User: The site on crossover junction endodeoxyribonuclease RuvC poses a mixed chemical problem: a strand offers backbone hydrogen bonds amid both hydrophobic and charged side chains. How can a 65-residue minibinder satisfy them together?

Target: MKILGVDPSLHCTGYGVVECDGAQMRLVEGGIIAPGKATHLSQRLAELQRSLAHVITALHPDVMVVEEVFARTAYPRTAIMMAHARGALMCAAALGDVPVYHYAATAVKRALIGNGSASKEQVASMVVQTLRLRRLPSPPDVTDALALAITHGRRSMAPSALQPKL

Starting binder: MRSTTGAAALLARAEAAQAEGRKVRFISLFRDGDDDLEDIDFDLTGDEAENQRQLRRLERLAKRR

Co-folded model of the target and the binder:
């Protein structure tokens, strides 16, 4: 099963594609998509959608995974801009016939570490270990996207724990 | 058995973006057949001359693999 994790952001969207074969997981491709700063919001959203559509067409993921959105935040403008990016990326998945799943940050930490309160550094270390990487990917948005993909891969091995599809 | 080279796949994305006049930066990380991790990028957010330099750089990287 090929799983696409996505960490939405208008300025730097992370993505990661993981191949799962039972308990074995490997990196297929990770990276970032950064629309030009001088473009308007609508143009940046279109660029995110088109760029992820090219990734989907090239790699043929079976599912896409994003982080769950919460209504409360200390940074409402940042949350709104992230939600715009998330919507454009989910649209790319839908147009490519790729079903979308979501997980809360605590669910990701629990799936990777066994502890919903794990630090970002612990999550990143487990991503490196799980995928047998020789170094930490940079920027960290790639690692966050890969963590989402790994989470779904592990949850799919225990279907009773699988989160609802969006 | 066969893998698509990361640089070749990224070059195709960059050429499509340039032909469509899109302003985007893309970084891609690949695993080759020996568990090596390679970073390849392009930045097409500049002017025409700078974007062409980015494409030529990426093309050279694709040929080395």
């Amino acid at each position: 099963m090929k799983i696409l994790g996505v960490d939405p952001s208008l300025h730097c969207t992370g993505y990661g594609v993981v191949e799962c074969d039972g308990a074995q997981m490997r990196l297929v491709e990770g990276g970032i998509i950064a629309p030009g700063k001088a473009t308007h919001l609508s143009q940046r959203l279109a660029e995110l959608q088109r760029s992820l559509a090219h990734v989907i067409t090239a790699l043929h993921p079976d599912v896409m995974v994003v982080e769950e959105v919460f209504a409360r935040t200390a940074y409402p403008r940042t949350a709104i801009m992230m939600a715009h990016a998330r919507g454009a990326l989910m649209c790319a998945a839908a147009l490519g016939d790729v079903p979308v799943y979501h997980y809360a940050a605590t669910a990701v930490k629990r799936a990777l570490i066994g502890n919903g309160s794990a630090s970002k550094e612990q999550v990143a270390s487990m991503v490196v270990q799980t995928l047998r990487l020789r170094r930490l990917p940079s920027p960290p948005d790639v690692t966050d996207a890969l963590a989402l993909a790994i989470t779904h891969g592990r949850r799919s091995m225990a279907p009773s724990a699988l989160q609802p599809k969006l | 058995m066969r893998s698509t080279t990361g640089a070749a796949a990224l070059l195709a994305r960059a050429e499509a973006a340039q032909a469509e006049g899109r302003k985007v930066r893309f970084i891609s990380l690949f695993r080759d057949g020996d568990d090596d991790l390679e970073d390849i990028d392009f930045d097409l957010t500049g002017d025409e001359a700078e974007n062409q330099r980015q494409l030529r750089r990426l093309e050279r990287l694709a040929k080395r693999r």

Expert: The starting binder pairs its first strand with the target's, with its first helix and second strand adding contacts. Every structure and binding effect here is computed, not measured. Each round mutates the incumbent, the best binder so far.

User: Does Phe26Asp/Ser28Asn/Thr45Ile improve affinity? On the first strand, Phe26 touches target Ile33 and Ser28 hydrogen-bonds to target Tyr15; loop residue Thr45 meets target Gly36.

Expert: No, predicted affinity drops sharply, and no reliable pose emerges. A charge beside target Ile33 may be costly, but the mutations cannot be separated.

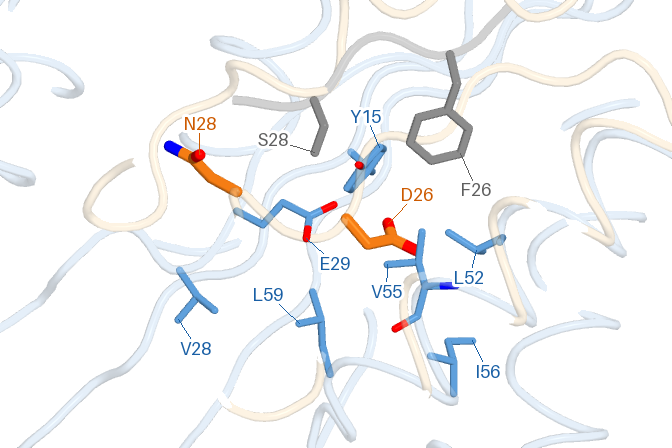
Ser28Asn/Phe26Asp overlaid on the incumbent's pose near target Tyr15, Glu29 and Val55, with old side chains gray, new ones orange and target residues blue. In every panel, a dashed line is a polar contact in that particular model; the description keeps to bonds found in a majority of the models.

User: Is the interaction likely to be reinforced by Leu29Ser/Leu37Glu/Thr45Tyr? First-strand Leu29 rests against target Gly30, Pro137 and Val142, second-strand Leu37 against target Arg135, and Thr45 against target Gly36.

Expert: No, it is predicted to be badly undermined. The binder's placement becomes uncertain, possibly because polar groups replace the packing of both leucines.

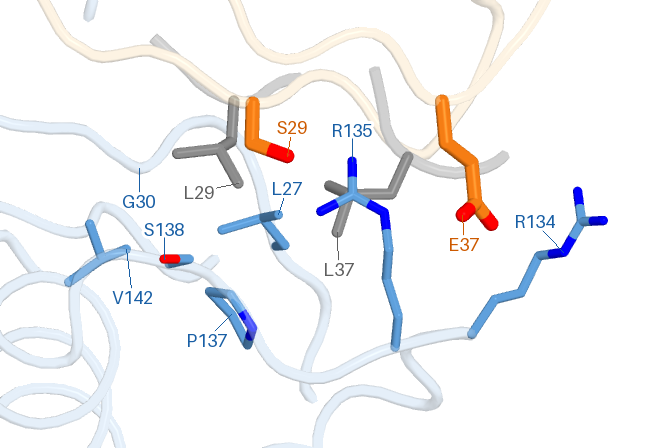
Leu29Ser/Leu37Glu overlaid on the incumbent's pose near target Arg135, Pro137 and Val142.

User: Suppose Ile27Phe goes in, where isoleucine has backbone and packing contacts with target Ile32. Is that an upgrade?

Expert: No, a predicted downgrade, without a dependable pose. The ring may be too bulky for the paired strands.

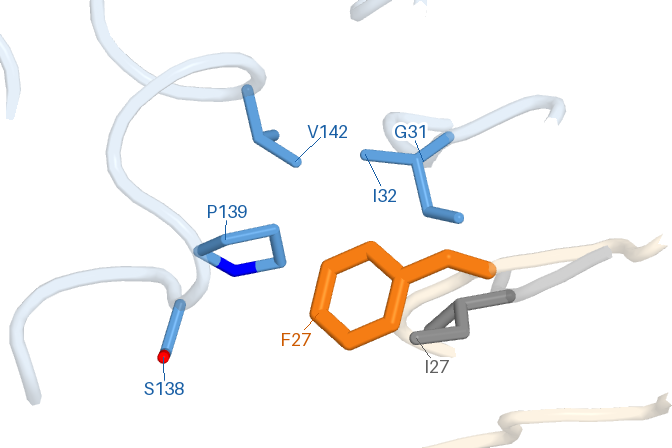
Ile27Phe overlaid on the incumbent's pose near target Ile32 and Pro139.

User: Summarise the consequence of Lys23Asp/Val24Glu/Phe26Ile. Lys23 bonds through its backbone to target Gly36, Val24 touches target Glu47, and Phe26 target Ile33.

Expert: Greatly reduced predicted binding, with no trustworthy pose. New acids near target Glu47 could be repelled, though losing the ring may also matter.

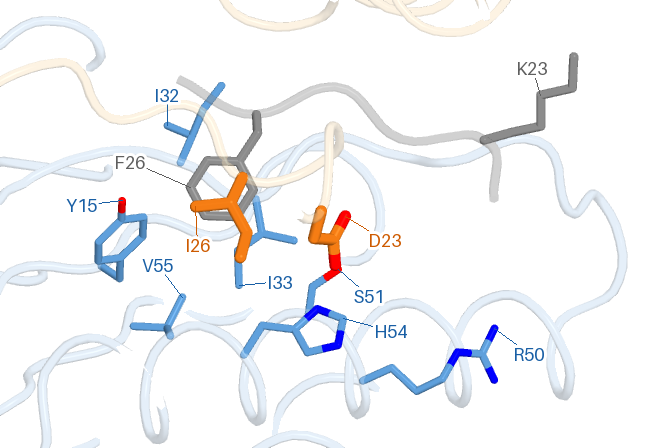
Phe26Ile/Lys23Asp with target Ile33, Arg50 and His54.

User: Which direction does binding move with Leu29Tyr, at the leucine beside target Pro137 and Val142?

Expert: Predicted binding stays about flat, so the starting design remains the incumbent. Tyrosine keeps those contacts and hydrogen-bonds to the backbone of target Ser138, while binder Arg22 loses its bond to target His54. There seems to be room for a ring.

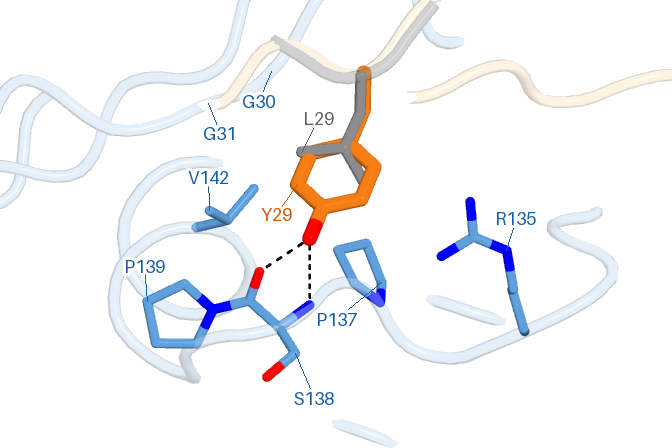
Leu29Tyr with target Pro137, Ser138 and Val142.

User: Is binding impaired by Ser28Ala, which removes the hydroxyl bonded to target Tyr15?

Expert: Not at all; predicted binding is greatly enhanced, and this becomes the incumbent. Ala28 nestles against target Glu29, and binder Leu37 gains contact with target Leu133. A small nonpolar group probably suits this spot because it sheds water more cheaply than a hydroxyl.

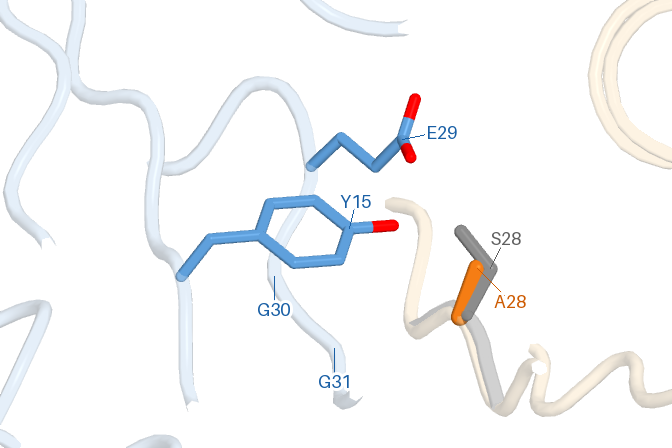
Ser28Ala with target Tyr15 and Glu29.

User: Does Arg22Lys/Phe26Tyr/Ala28Val improve affinity? Loop residue Arg22 salt-bridges target Glu47, Phe26 now touches target Tyr15, Ile33, Ser51 and Val55, and Ala28 meets target Glu29.

Expert: No, computed affinity falls steeply, and the pose is unresolved. Extra bulk at binder positions 26 and 28 may crowd the interface, or lysine may bridge less well.

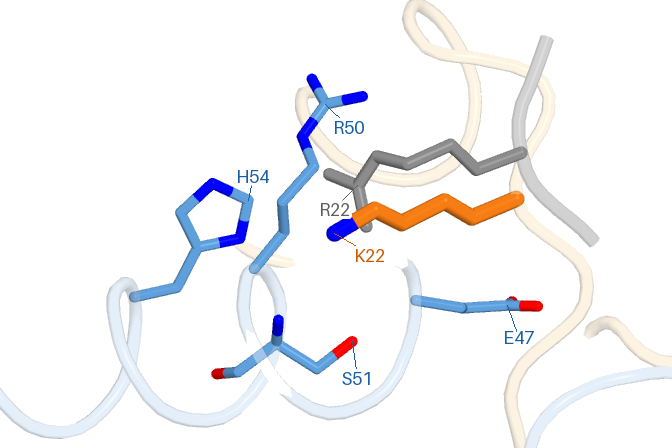
Arg22Lys with target Glu47 and Arg50.

User: Is the interaction likely to be reinforced by Ile27Val/Leu29Phe/Asp39Glu? Ile27 contacts target Ile32, Leu29 now touches target Leu27 and Pro137, and second-strand Asp39 salt-bridges target Arg135.

Expert: Yes, it is predicted to be reinforced, and all three carry forward. Val27 retains the contacts with target Ile32, Phe29 lies over target Gly30, Gly31 and Pro137, and Glu39 only grazes target Arg135. A flat ring may cover the glycines well, though no mutation earns individual credit.

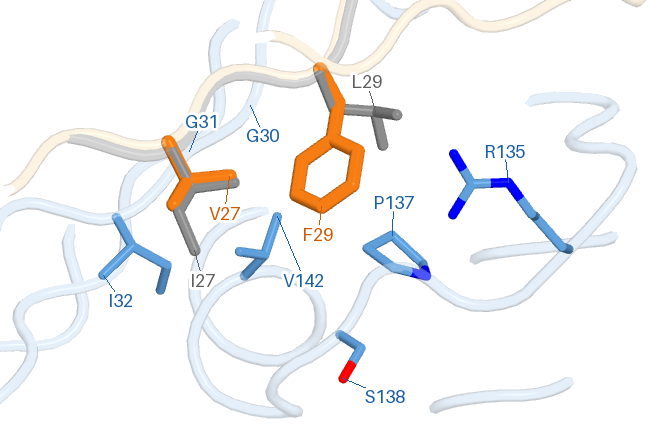
Leu29Phe/Ile27Val with target Gly30, Gly31, Ile32 and Pro137.

User: Would Gly6Leu be an upgrade? This first-helix glycine has no lasting target contact.

Expert: No, a large predicted downgrade. Leu6 reaches target Glu29, and binder Phe29 gains target Leu27. These added contacts do not explain the loss.

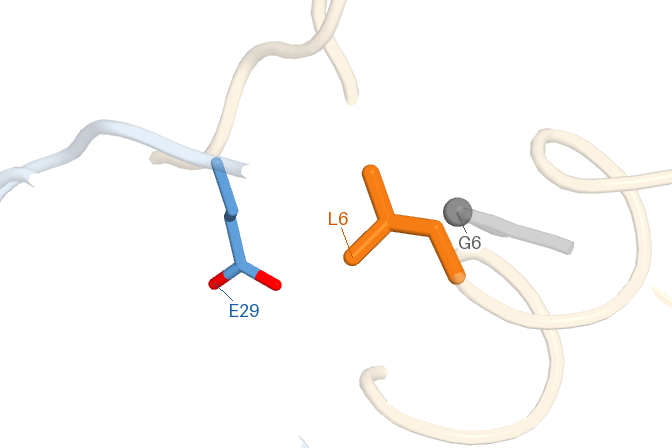
Gly6Leu with target Glu29.

User: Summarise the consequence of Phe26Leu/Asp35Gly/Gly46His. Phe26 sits among target Tyr15, Ile33, Ser51 and Val55, Asp35 touches target Arg134, and loop residue Gly46 has no regular partner.

Expert: Much reduced binding is predicted. Leu26 keeps only target Ile33, and neither Gly35 nor His46 holds a target contact. Lost packing could contribute, but so could replacing a flexible loop glycine.

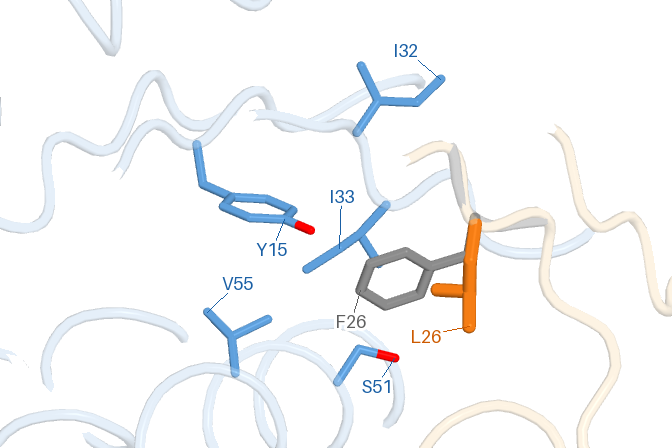
Phe26Leu with target Tyr15, Ile33 and Val55.

User: Which way does binding move with Arg25His/Asp36Glu/Leu37Asp? Arg25 pairs with and leans on target Ala34, Asp36 salt-bridges target Arg134, and Leu37 touches target Leu133.

Expert: Downward, in the prediction. His25 keeps just the backbone bond, Glu36 merely brushes target Arg134, and Asp37 bonds to that arginine's backbone. This probably fails to repay the lost salt bridge and hydrophobic contact.

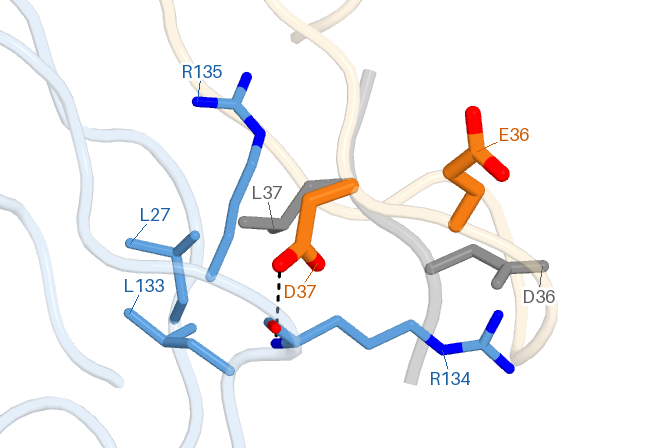
Leu37Asp/Asp36Glu with target Leu133 and Arg134.

User: Is binding impaired by Gly6Leu/Phe26Leu/Asp35Gly? Gly6 still lacks a partner, Phe26 occupies the patch around target Ile33, and Asp35 touches target Arg134.

Expert: No, predicted binding is enhanced, giving a new incumbent. Leu6 now meets target Val28 rather than Glu29, Leu26 touches target Ile33, and Gly35 hardly reaches target Arg134. Binder Met1 and Arg13 gain packing against target Leu59 and His54, respectively. Each mutation also appears in a losing variant, so the benefit seems to depend on the combination; perhaps the smaller Leu26 lets the helix settle differently.

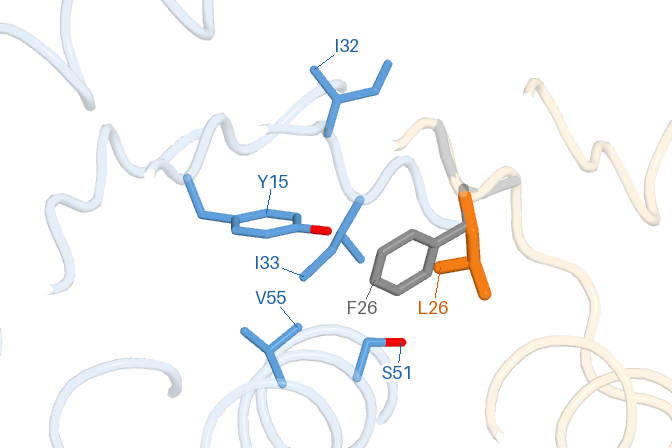
Phe26Leu with target Ile33, Ser51 and Val55.

User: Does Arg31Leu/Glu38Arg/Arg65Phe improve affinity? First-strand Arg31 hydrogen-bonds to the backbone of target Leu131 and Arg132; the other two lack stable target contacts.

Expert: No, predicted affinity drops heavily. Leu31 touches target Leu27 and Leu133, while Arg38 and Phe65 stay unengaged. Hydrophobic packing may be a poor substitute for the arginine's hydrogen bonds.

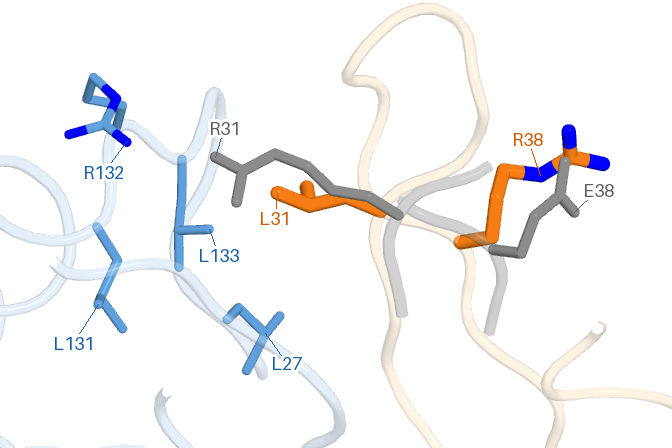
Arg31Leu/Glu38Arg with target Leu131, Arg132 and Leu133.

User: Is the interaction likely to be reinforced by Ala8Glu/Arg25Lys/Glu38Arg? Only Arg25 consistently contacts the target, pairing backbones with its Ala34.

Expert: No, it is predicted to be severely undermined. Lys25 keeps the pairing and the others remain unengaged, but binder Leu6 leaves target Val28, and binder Glu39 loses the salt bridge it makes with target Arg135 in the incumbent. The effect looks indirect.

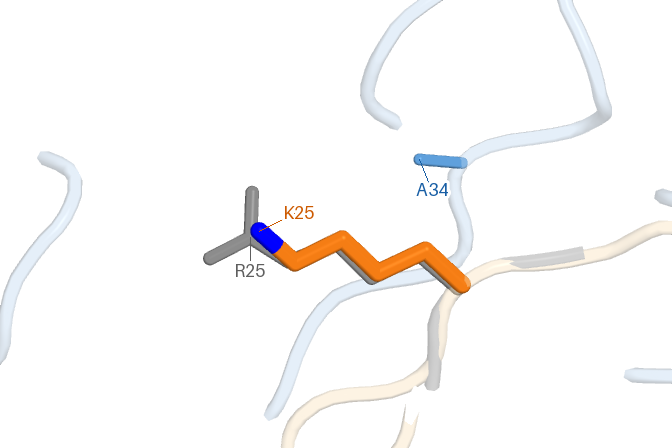
Arg25Lys with target Ala34.

User: Suppose Arg25Val goes in alone, opposite target Ala34. An upgrade?

Expert: No, a major predicted downgrade, with no credible placement. Valine usually suits strands, and the original backbone contact does not explain this result.

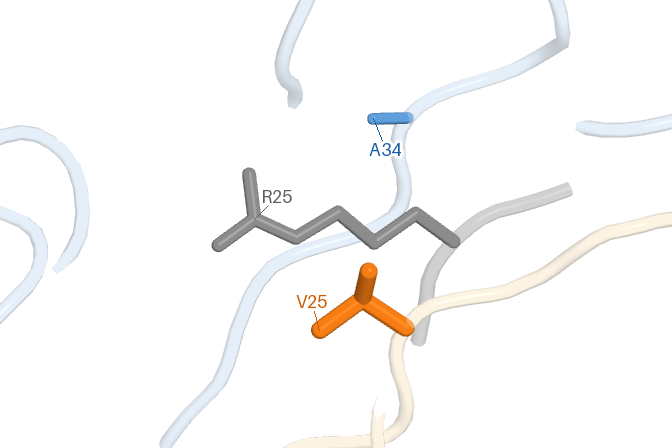
Arg25Val overlaid on the incumbent's pose beside target Ala34.

User: Summarise the consequence of Ala9Ser, where the binder's first helix skims target Ala58.

Expert: Reduced predicted binding. Ser9 skims it too, while binder Arg13 gains contact there and binder Arg31 nears the like-charged target Arg132. That repulsion, or serine's weaker helix preference, might be responsible.

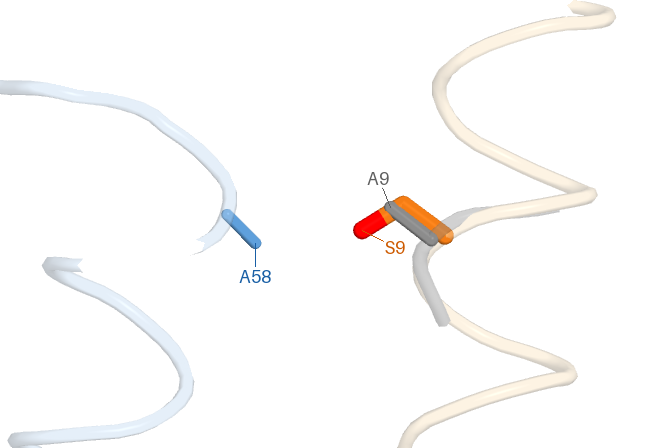
Ala9Ser with target Ala58.

User: Which direction does binding move with Arg22Gln/Phe29Asn/Phe30Leu? Arg22 salt-bridges target Glu47, Phe29 covers target Leu27, Gly30, Pro137 and Val142, and Phe30 grazes target Leu27 and Val28.

Expert: Far downward, as modelled. Gln22 hydrogen-bonds to target Glu47 and Ser51, and Leu30 meets target Glu29. Asn29 bonds to the backbone of target Gly30 and Ser138 but packs only against target Pro137. Hydrogen bonds apparently do not make up for lost charge pairing and nonpolar coverage.

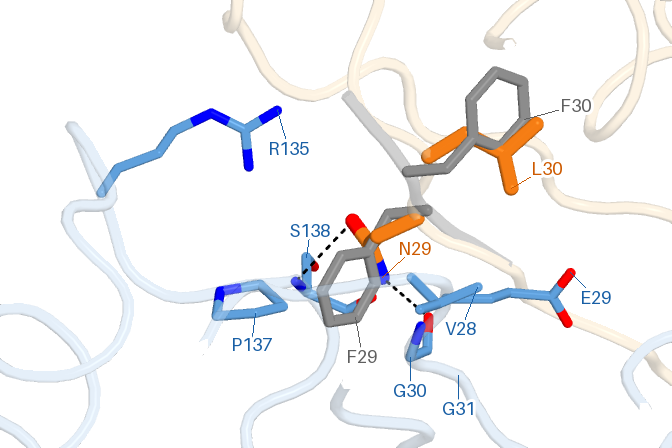
Phe29Asn/Phe30Leu with target Glu29, Gly30, Pro137 and Ser138.

User: Which design is best overall, and what does this target want?

Expert: The best carries Gly6Leu/Phe26Leu/Ile27Val/Ser28Ala/Leu29Phe/Asp35Gly/Asp39Glu. It has a confidently modelled interface and far better predicted binding than the start.

Final binder: MRSTTLAAALLARAEAAQAEGRKVRLVAFFRDGDGDLEEIDFDLTGDEAENQRQLRRLERLAKRR

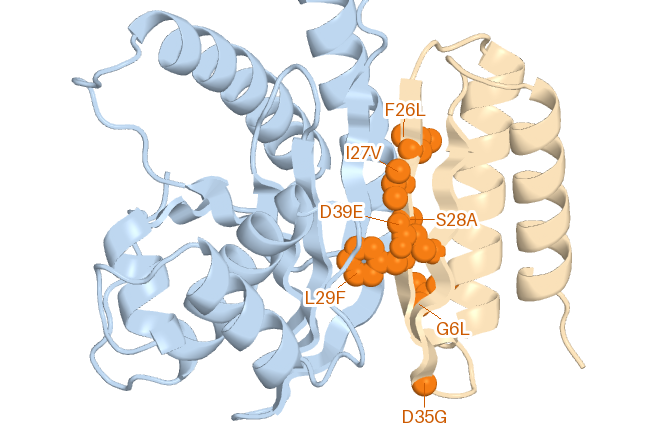
The final complex, with the target pale blue, the binder pale orange and side chains that differ from the start as orange spheres.

The predictions favor a binder whose backbone at positions 23, 25, 27 and 29 pairs with target Gly36, Ala34, Ile32 and Gly30. Along that strand they favor a hydrophobic residue at 26, valine or isoleucine at 27, a large hydrophobic residue at 29, and alanine at 28, the only gain traced to a single mutation.

Around this core, they favor keeping binder Arg13 and Arg22 against target Glu29 and Glu47, binder Arg31 against the target's backbone, and binder Arg25 for less obvious reasons. Binder Asp36, Leu37 and an acid at 39 suit the target loop bearing Arg134 and Arg135.

They disfavor a ring at binder position 27, valine at 25, serine at 9, and leucine at 6 without its accompanying mutations. Acidic or small polar replacements at the hydrophobic contacts also look unfavorable, though that evidence comes only from combined mutations.